User: The target is a DUF982 domain-containing protein from Nitrobacteraceae: MGQMQRFEETEASTFTPVSLGYRQMASSLGKKASMSSDPREIRDLLDLAKSWLLLAENEELMASEARSMSARF

The starting minibinder is: EEEEEEEEEEEEEEEEEELSEESLRRLRRLAKLVRISVALFREARKAGDRRKMLETLRLKRRYAKQMMRIMNA

Structure prediction before any mutation:
Amino acid sequence: MGQMQRFEETEASTFTPVSLGYRQMASSLGKKASMSSDPREIRDLLDLAKSWLLLAENEELMASEARSMSARF
Amino acid sequence: EEEEEEEEEEEEEEEEEELSEESLRRLRRLAKLVRISVALFREARKAGDRRKMLETLRLKRRYAKQMMRIMNA
């Protein structure tokens, strides 16, 4: 029951080279969106940025989980 | 007070827009596949189905690699 906060900490504490690359992609797309004046383009770019963040979060969760498995033994 | 660099940035912006409409279409499709794969991973994780966790992890990483190549090409 106290597991729903893990994803927040995973973002902050378990960065990997792969997940940081994904976050850079999201940041780049967010910048492009903030410079656009076309609502459709903004939505498309932000949607893509969200997918990159989702990838990053998943990689960080996997890294955190691998560490936890190691601690079991 | 001179206007220092306003002209140079404008041209650089346009050239960085190497992402063609085709590339954006591919990215959107891959992003959807990533979303599905991550959702399946999360369901498998809740169910304790480690085989499915590994399968979905491989898929999303493969899609992420393809997305990265398109973004950097």
């Amino acid at each position: 029951m106290g597991q729903m906060q893990r994803f927040e900490e995973t973002e902050a504490s378990t960065f990997t080279p792969v997940s940081l690359g994904y976050r850079q992609m999201a940041s780049s797309l967010g910048k492009k969106a903030s410079m656009s004046s076309d609502p459709r383009e903004i939505r498309d770019l932000l949607d893509l940025a969200k997918s990159w963040l989702l990838l990053a979060e998943n990689e960080e969760l996997m890294a955190s989980e691998a560490r936890s498995m190691s601690a079991r033994f | 007070e001179e206007e220092e660099e306003e002209e140079e940035e404008e041209e650089e912006e346009e050239e960085e827009e190497e992402l063609s409409e085709e590339s954006l279409r591919r990215l959107r499709r891959l992003a959807k596949l990533v979303r599905i794969s991550v959702a399946l991973f999360r369901e498998a994780r809740k169910a304790g189905d480690r085989r499915k966790m590994l399968e979905t992890l491989r898929l999303k990483r493969r899609y992420a690699k393809q997305m990265m190549r398109i973004m950097n090409a």

How does it sit?

Model: Its second and third helices lie against a helical surface of the target. Binder L27, V34, V38 and F41 meet target L48, L55, L54 and M62 respectively, while binder M67, M68 and M71 gather around target W52. Binder R28, R45, K60 and R61 form salt bridges with acidic target residues. All structures and outcomes here are computed, and none is confirmed by experiment. Each design is made from and compared with the best so far, called the reference.

User: What does the swap E18V do?

Model: Predicted binding is about the same, so the reference stays. Neither residue at this loop position holds a target contact, though binder K60 loses its hydrogen bond to target N58.

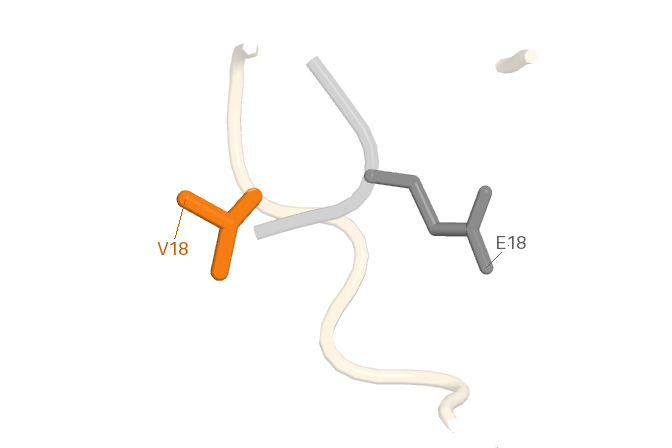
E18V, old side chain gray and new orange, with no target residue near enough to appear in blue. Only one of the repeated predictions is pictured each time, with dashes for its possible hydrogen bonds; only those that persist from model to model count as bonds in the text.

User: What about A31M, R45T and R50L?

Model: Predicted binding is far weaker. Binder A31 grazes target L48 and S51, R45 pairs with target E65, and R50 has no steady partner. The variant cannot be placed reliably, so crowding by methionine and loss of the salt bridge are only possible causes.

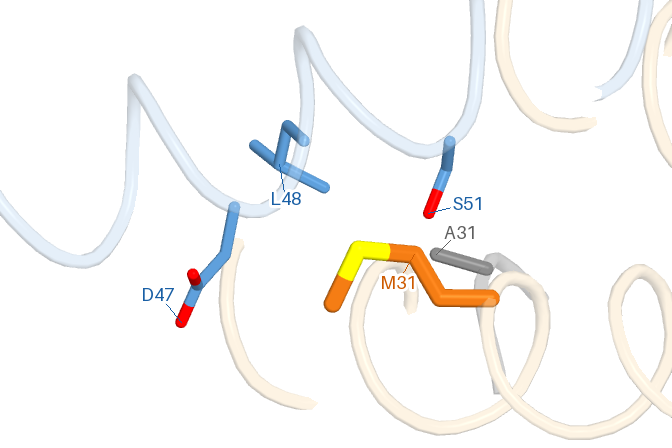
A31M with target D47, L48 and S51.

User: And E16Q, V38Y and M67F?

Model: This design also has much weaker predicted binding. In the reference, binder E16 skims target K32, V38 meets target L54, and M67 meets target W52. The aromatic rings may be too bulky, but the new placement is too uncertain to tell.

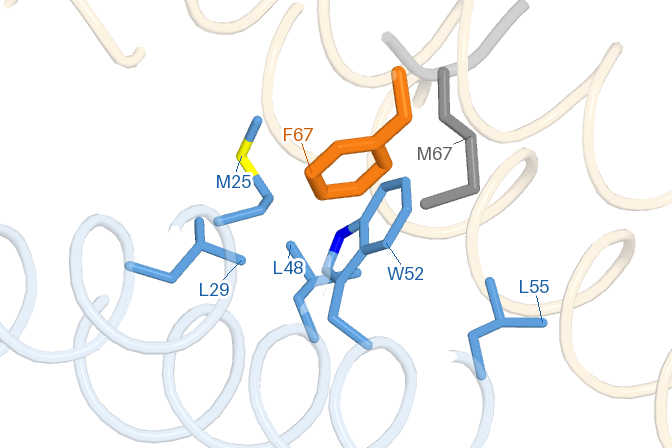
M67F with target M25, L29, L48, W52 and L55.

User: How do E8S, L19F and A31I fare?

Model: Predicted binding is stronger, and this becomes the reference. In helix 2, I31 rests against target D47 and L48, plausibly filling space that alanine leaves open. Loop residue 19 shifts its light touch from target K32 to target L45 and L48, while position 8 stays uninvolved. Elsewhere, binder M53 and L54 reach target M62, and binder K60 loses its salt bridge. No single swap can take the credit.

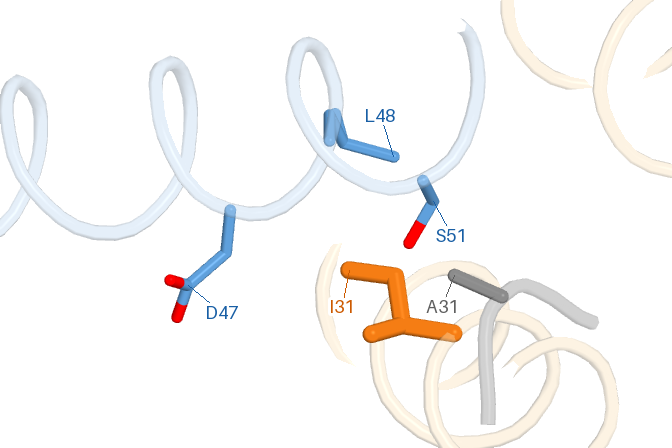
A31I with target D47, L48 and S51.

User: What happens with M71W?

Model: It weakens predicted binding. Near the end of helix 3, tryptophan keeps methionine's contacts with target M25 and L29 but trades target W52 for K32 and L48. A flexible chain may fit beside W52 better than a rigid ring.

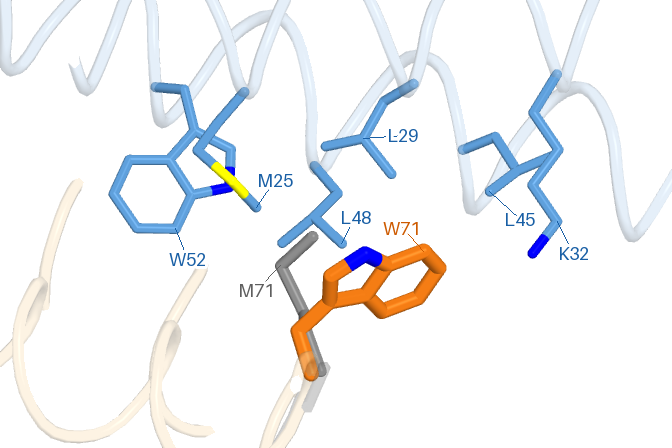
M71W with target M25, L29, K32, L48 and W52.

User: And S23A?

Model: Predicted binding hardly moves. Neither serine nor alanine at this helix 2 site engages the target, and the swap is not kept.

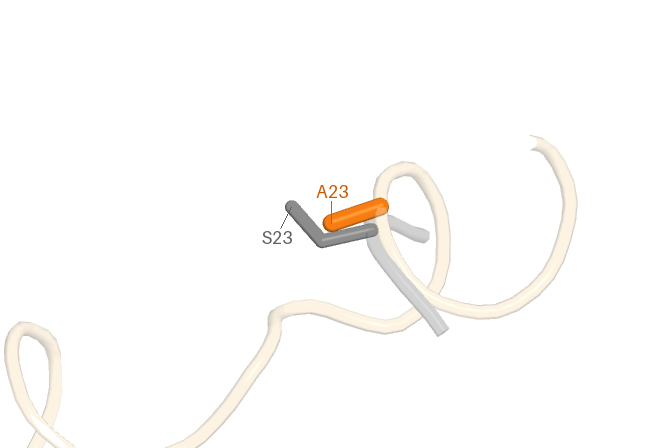
S23A, with no target residue close enough to draw.

User: What does L24F do?

Model: Predicted binding stays level, so leucine remains. In helix 2, phenylalanine turns a faint touch on target D44 into fuller contact with target D44 and L45. Added contact need not bring a gain.

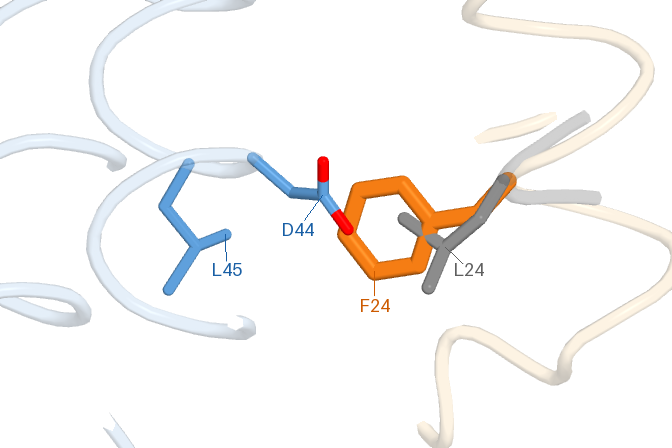
L24F with target D44 and L45.

User: What about L27K?

Model: Binding is predicted to be far weaker. Binder L27 lies against target L48, whereas the lysine variant finds no dependable position. A likely reason is the cost of burying a charge against a nonpolar surface.

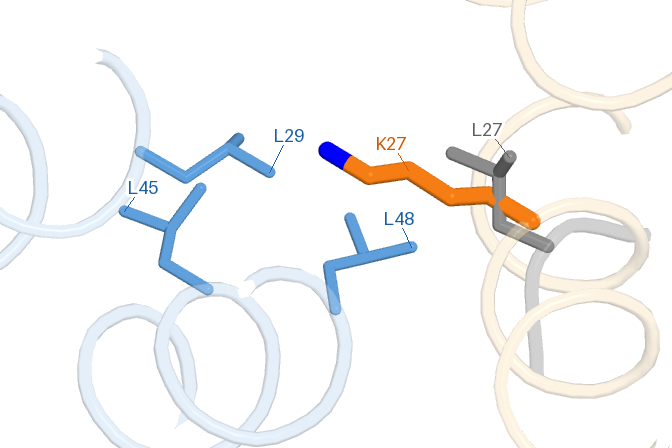
L27K laid onto the earlier design's pose, with target L29, L45 and L48.

User: And E18V, L24M and L54M together?

Model: They give stronger predicted binding and a new reference. Unlike the glutamate it replaces, V18 nestles against target K32, E41 and L45, with a backbone hydrogen bond to E41. Binder M24 engages target D44 more fully, and M54 keeps the contact with target M62. Since E18V alone changes little in the starting design, it may need neighbours such as binder F19 or M24, but its share is not isolated.

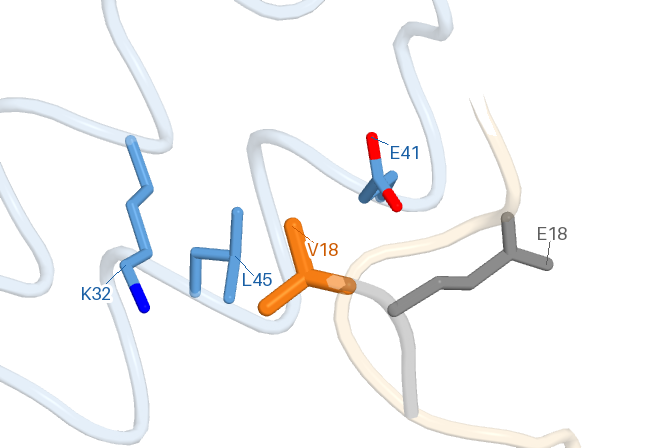
E18V with target K32, E41 and L45.

User: How about E17K, R45M and M53L?

Model: Predicted binding is essentially unchanged, and the reference stands. Binder position 45 loses its salt bridge to target E65, while loop position 17 exchanges a light touch on target E41 for a bridge to target D38. Binder L53 still meets target M62. Gains and losses may cancel.

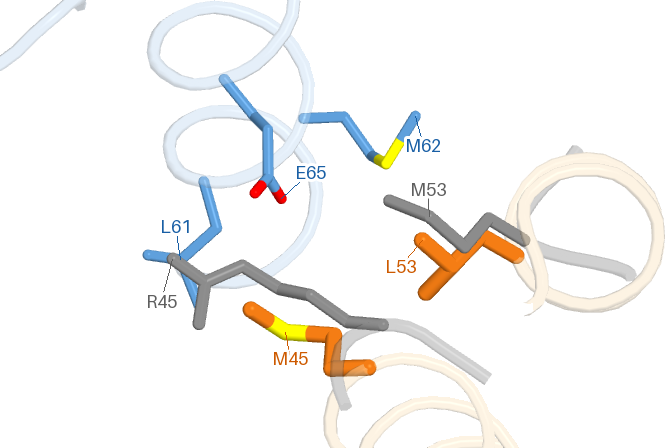
R45M and M53L with target L61, M62 and E65.

User: What do M24H, L27Y and F41Q do?

Model: Much weaker predicted binding results. Binder Q41 hydrogen-bonds to target N58 but gives up phenylalanine's contacts with target L61 and M62. H24 now hydrogen-bonds to target D44, and Y27 still meets target L48, yet binder V18 loses its hold. The new polar bonds apparently do not repay the lost nonpolar contact, though the swaps cannot be judged separately.

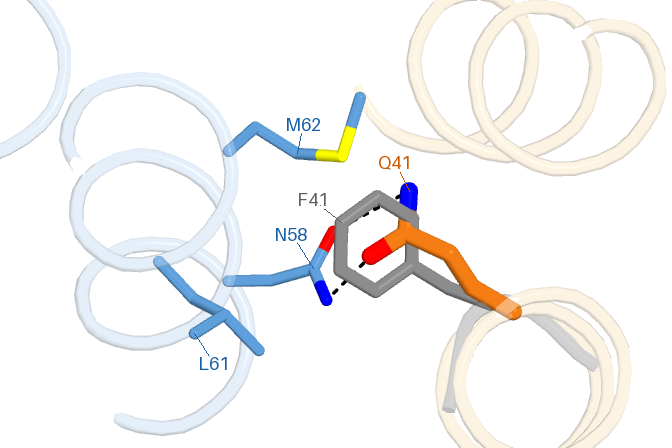
F41Q with target N58, L61 and M62.

User: And S37A?

Model: There is no real change in predicted binding. This helix 2 position has no steady target partner either way, and serine stays.

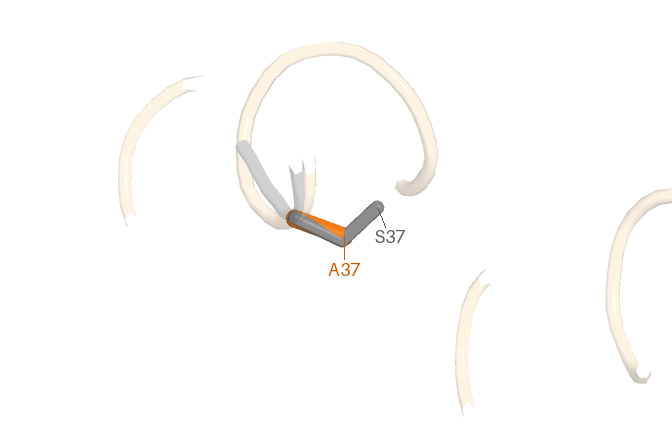
S37A, with no target residue within drawing range.

User: What about L33K?

Model: Predicted binding is much the same, so the reference holds. Unlike binder position 27 on the same helix, position 33 makes no lasting target contact, which probably explains why lysine is tolerated.

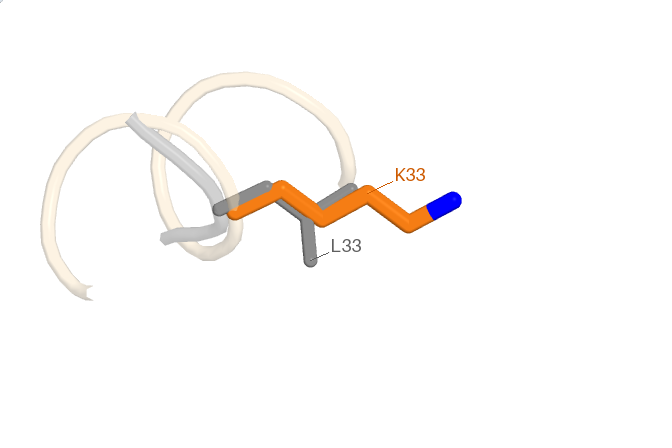
L33K, with no target residue near enough to show.

User: How do R28S, R61N and A64Y fare?

Model: They make predicted binding far weaker. The swaps remove the arginines that pair with target D44 and E59, and put a large ring where alanine sits against target Y22 and W52. Either change could matter, but no trustworthy arrangement emerges to show new contacts.

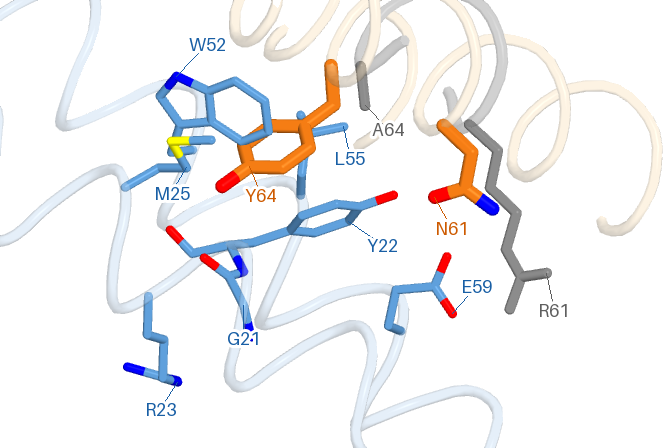
A64Y and R61N laid onto the earlier design's pose, with target residues including Y22, W52, L55 and E59.

User: And I31V, R50K and L57T?

Model: Predicted binding holds about steady, and none is kept. Binder V31 retains target L48 but drops D47, T57 retains target M62 but drops N58 and E59, and K50 loosens the contact with target M69. Those contacts may be dispensable, or offset by binder M67 reaching target L55.

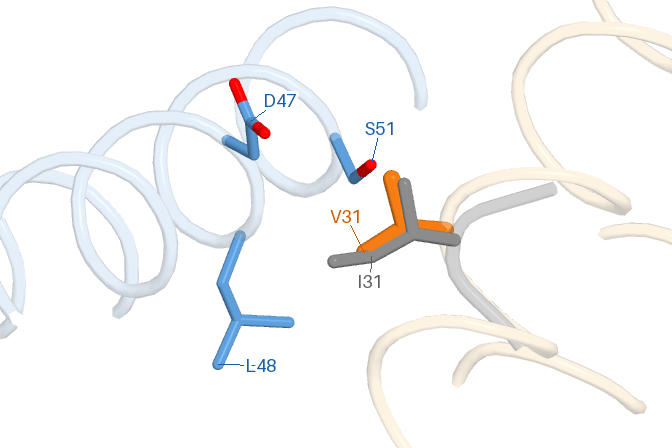
I31V with target D47, L48 and S51.

User: What does K60E do?

Model: Predicted binding is stronger, making this the reference. In helix 3, glutamate keeps lysine's contacts with target L55 and N58 and adds a hydrogen bond to N58. A shorter side chain that accepts hydrogen bonds may suit that amide better.

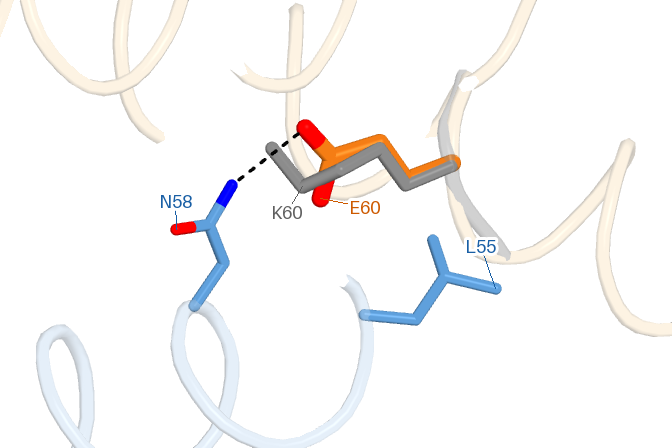
K60E with target L55 and N58.

User: What about E14N, E22R and E60Q?

Model: Predicted binding is comparable, leaving the reference in place. Binder positions 14 and 22 have no steady target contact before or after. Q60 preserves the contacts with target L55 and N58, hydrogen bond included, which suggests that a negative charge is not essential there.

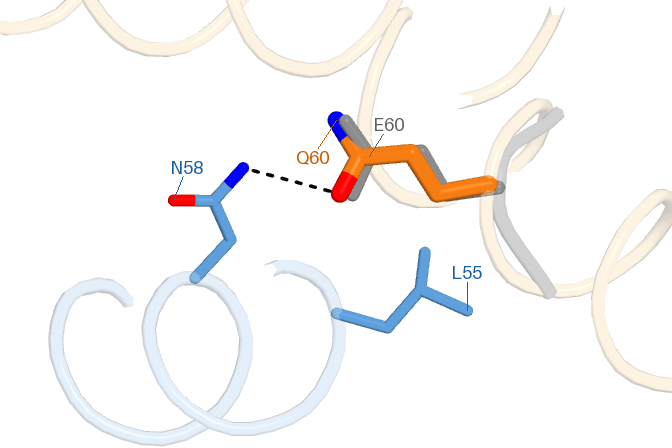
E60Q with target L55 and N58.

User: Which design is best overall?

Model: The one carrying E8S, E18V, L19F, L24M, A31I, L54M and K60E, with far stronger predicted binding than the start and a confidently modelled interface.

Its sequence is: EEEEEEESEEEEEEEEEVFSEESMRRLRRLIKLVRISVALFREARKAGDRRKMMETLRLERRYAKQMMRIMNA

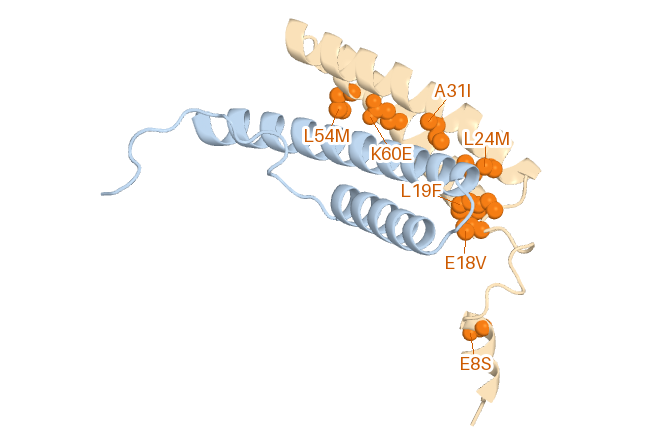
The whole final complex, target pale blue and binder pale orange, with side chains that differ from the start as orange spheres.

User: What does this target want from a binder?

Model: The predictions favor a long nonpolar face with a few polar partners. On binder helix 2, that means leucine at 27 and a branched residue at 31 against target L48, plus phenylalanine at 41 against target L61 and M62. On helix 3, a small A64 and flexible methionines at 67, 68 and 71 surround target W52, while binder positions 53, 54 and 57 cover target M62. Nonpolar V18 and F19 in the binder's loop extend the face to target L45.

For polar contacts, they favor glutamate or glutamine at binder 60 facing target N58, and keeping the arginines at 28 and 61 opposite target D44 and E59.

They argue against lysine at binder 27 and tryptophan at 71. Less certainly, because these swaps come in groups, they also disfavor methionine at 31, aromatic rings at 27, 38, 64 or 67, and glutamine at 41.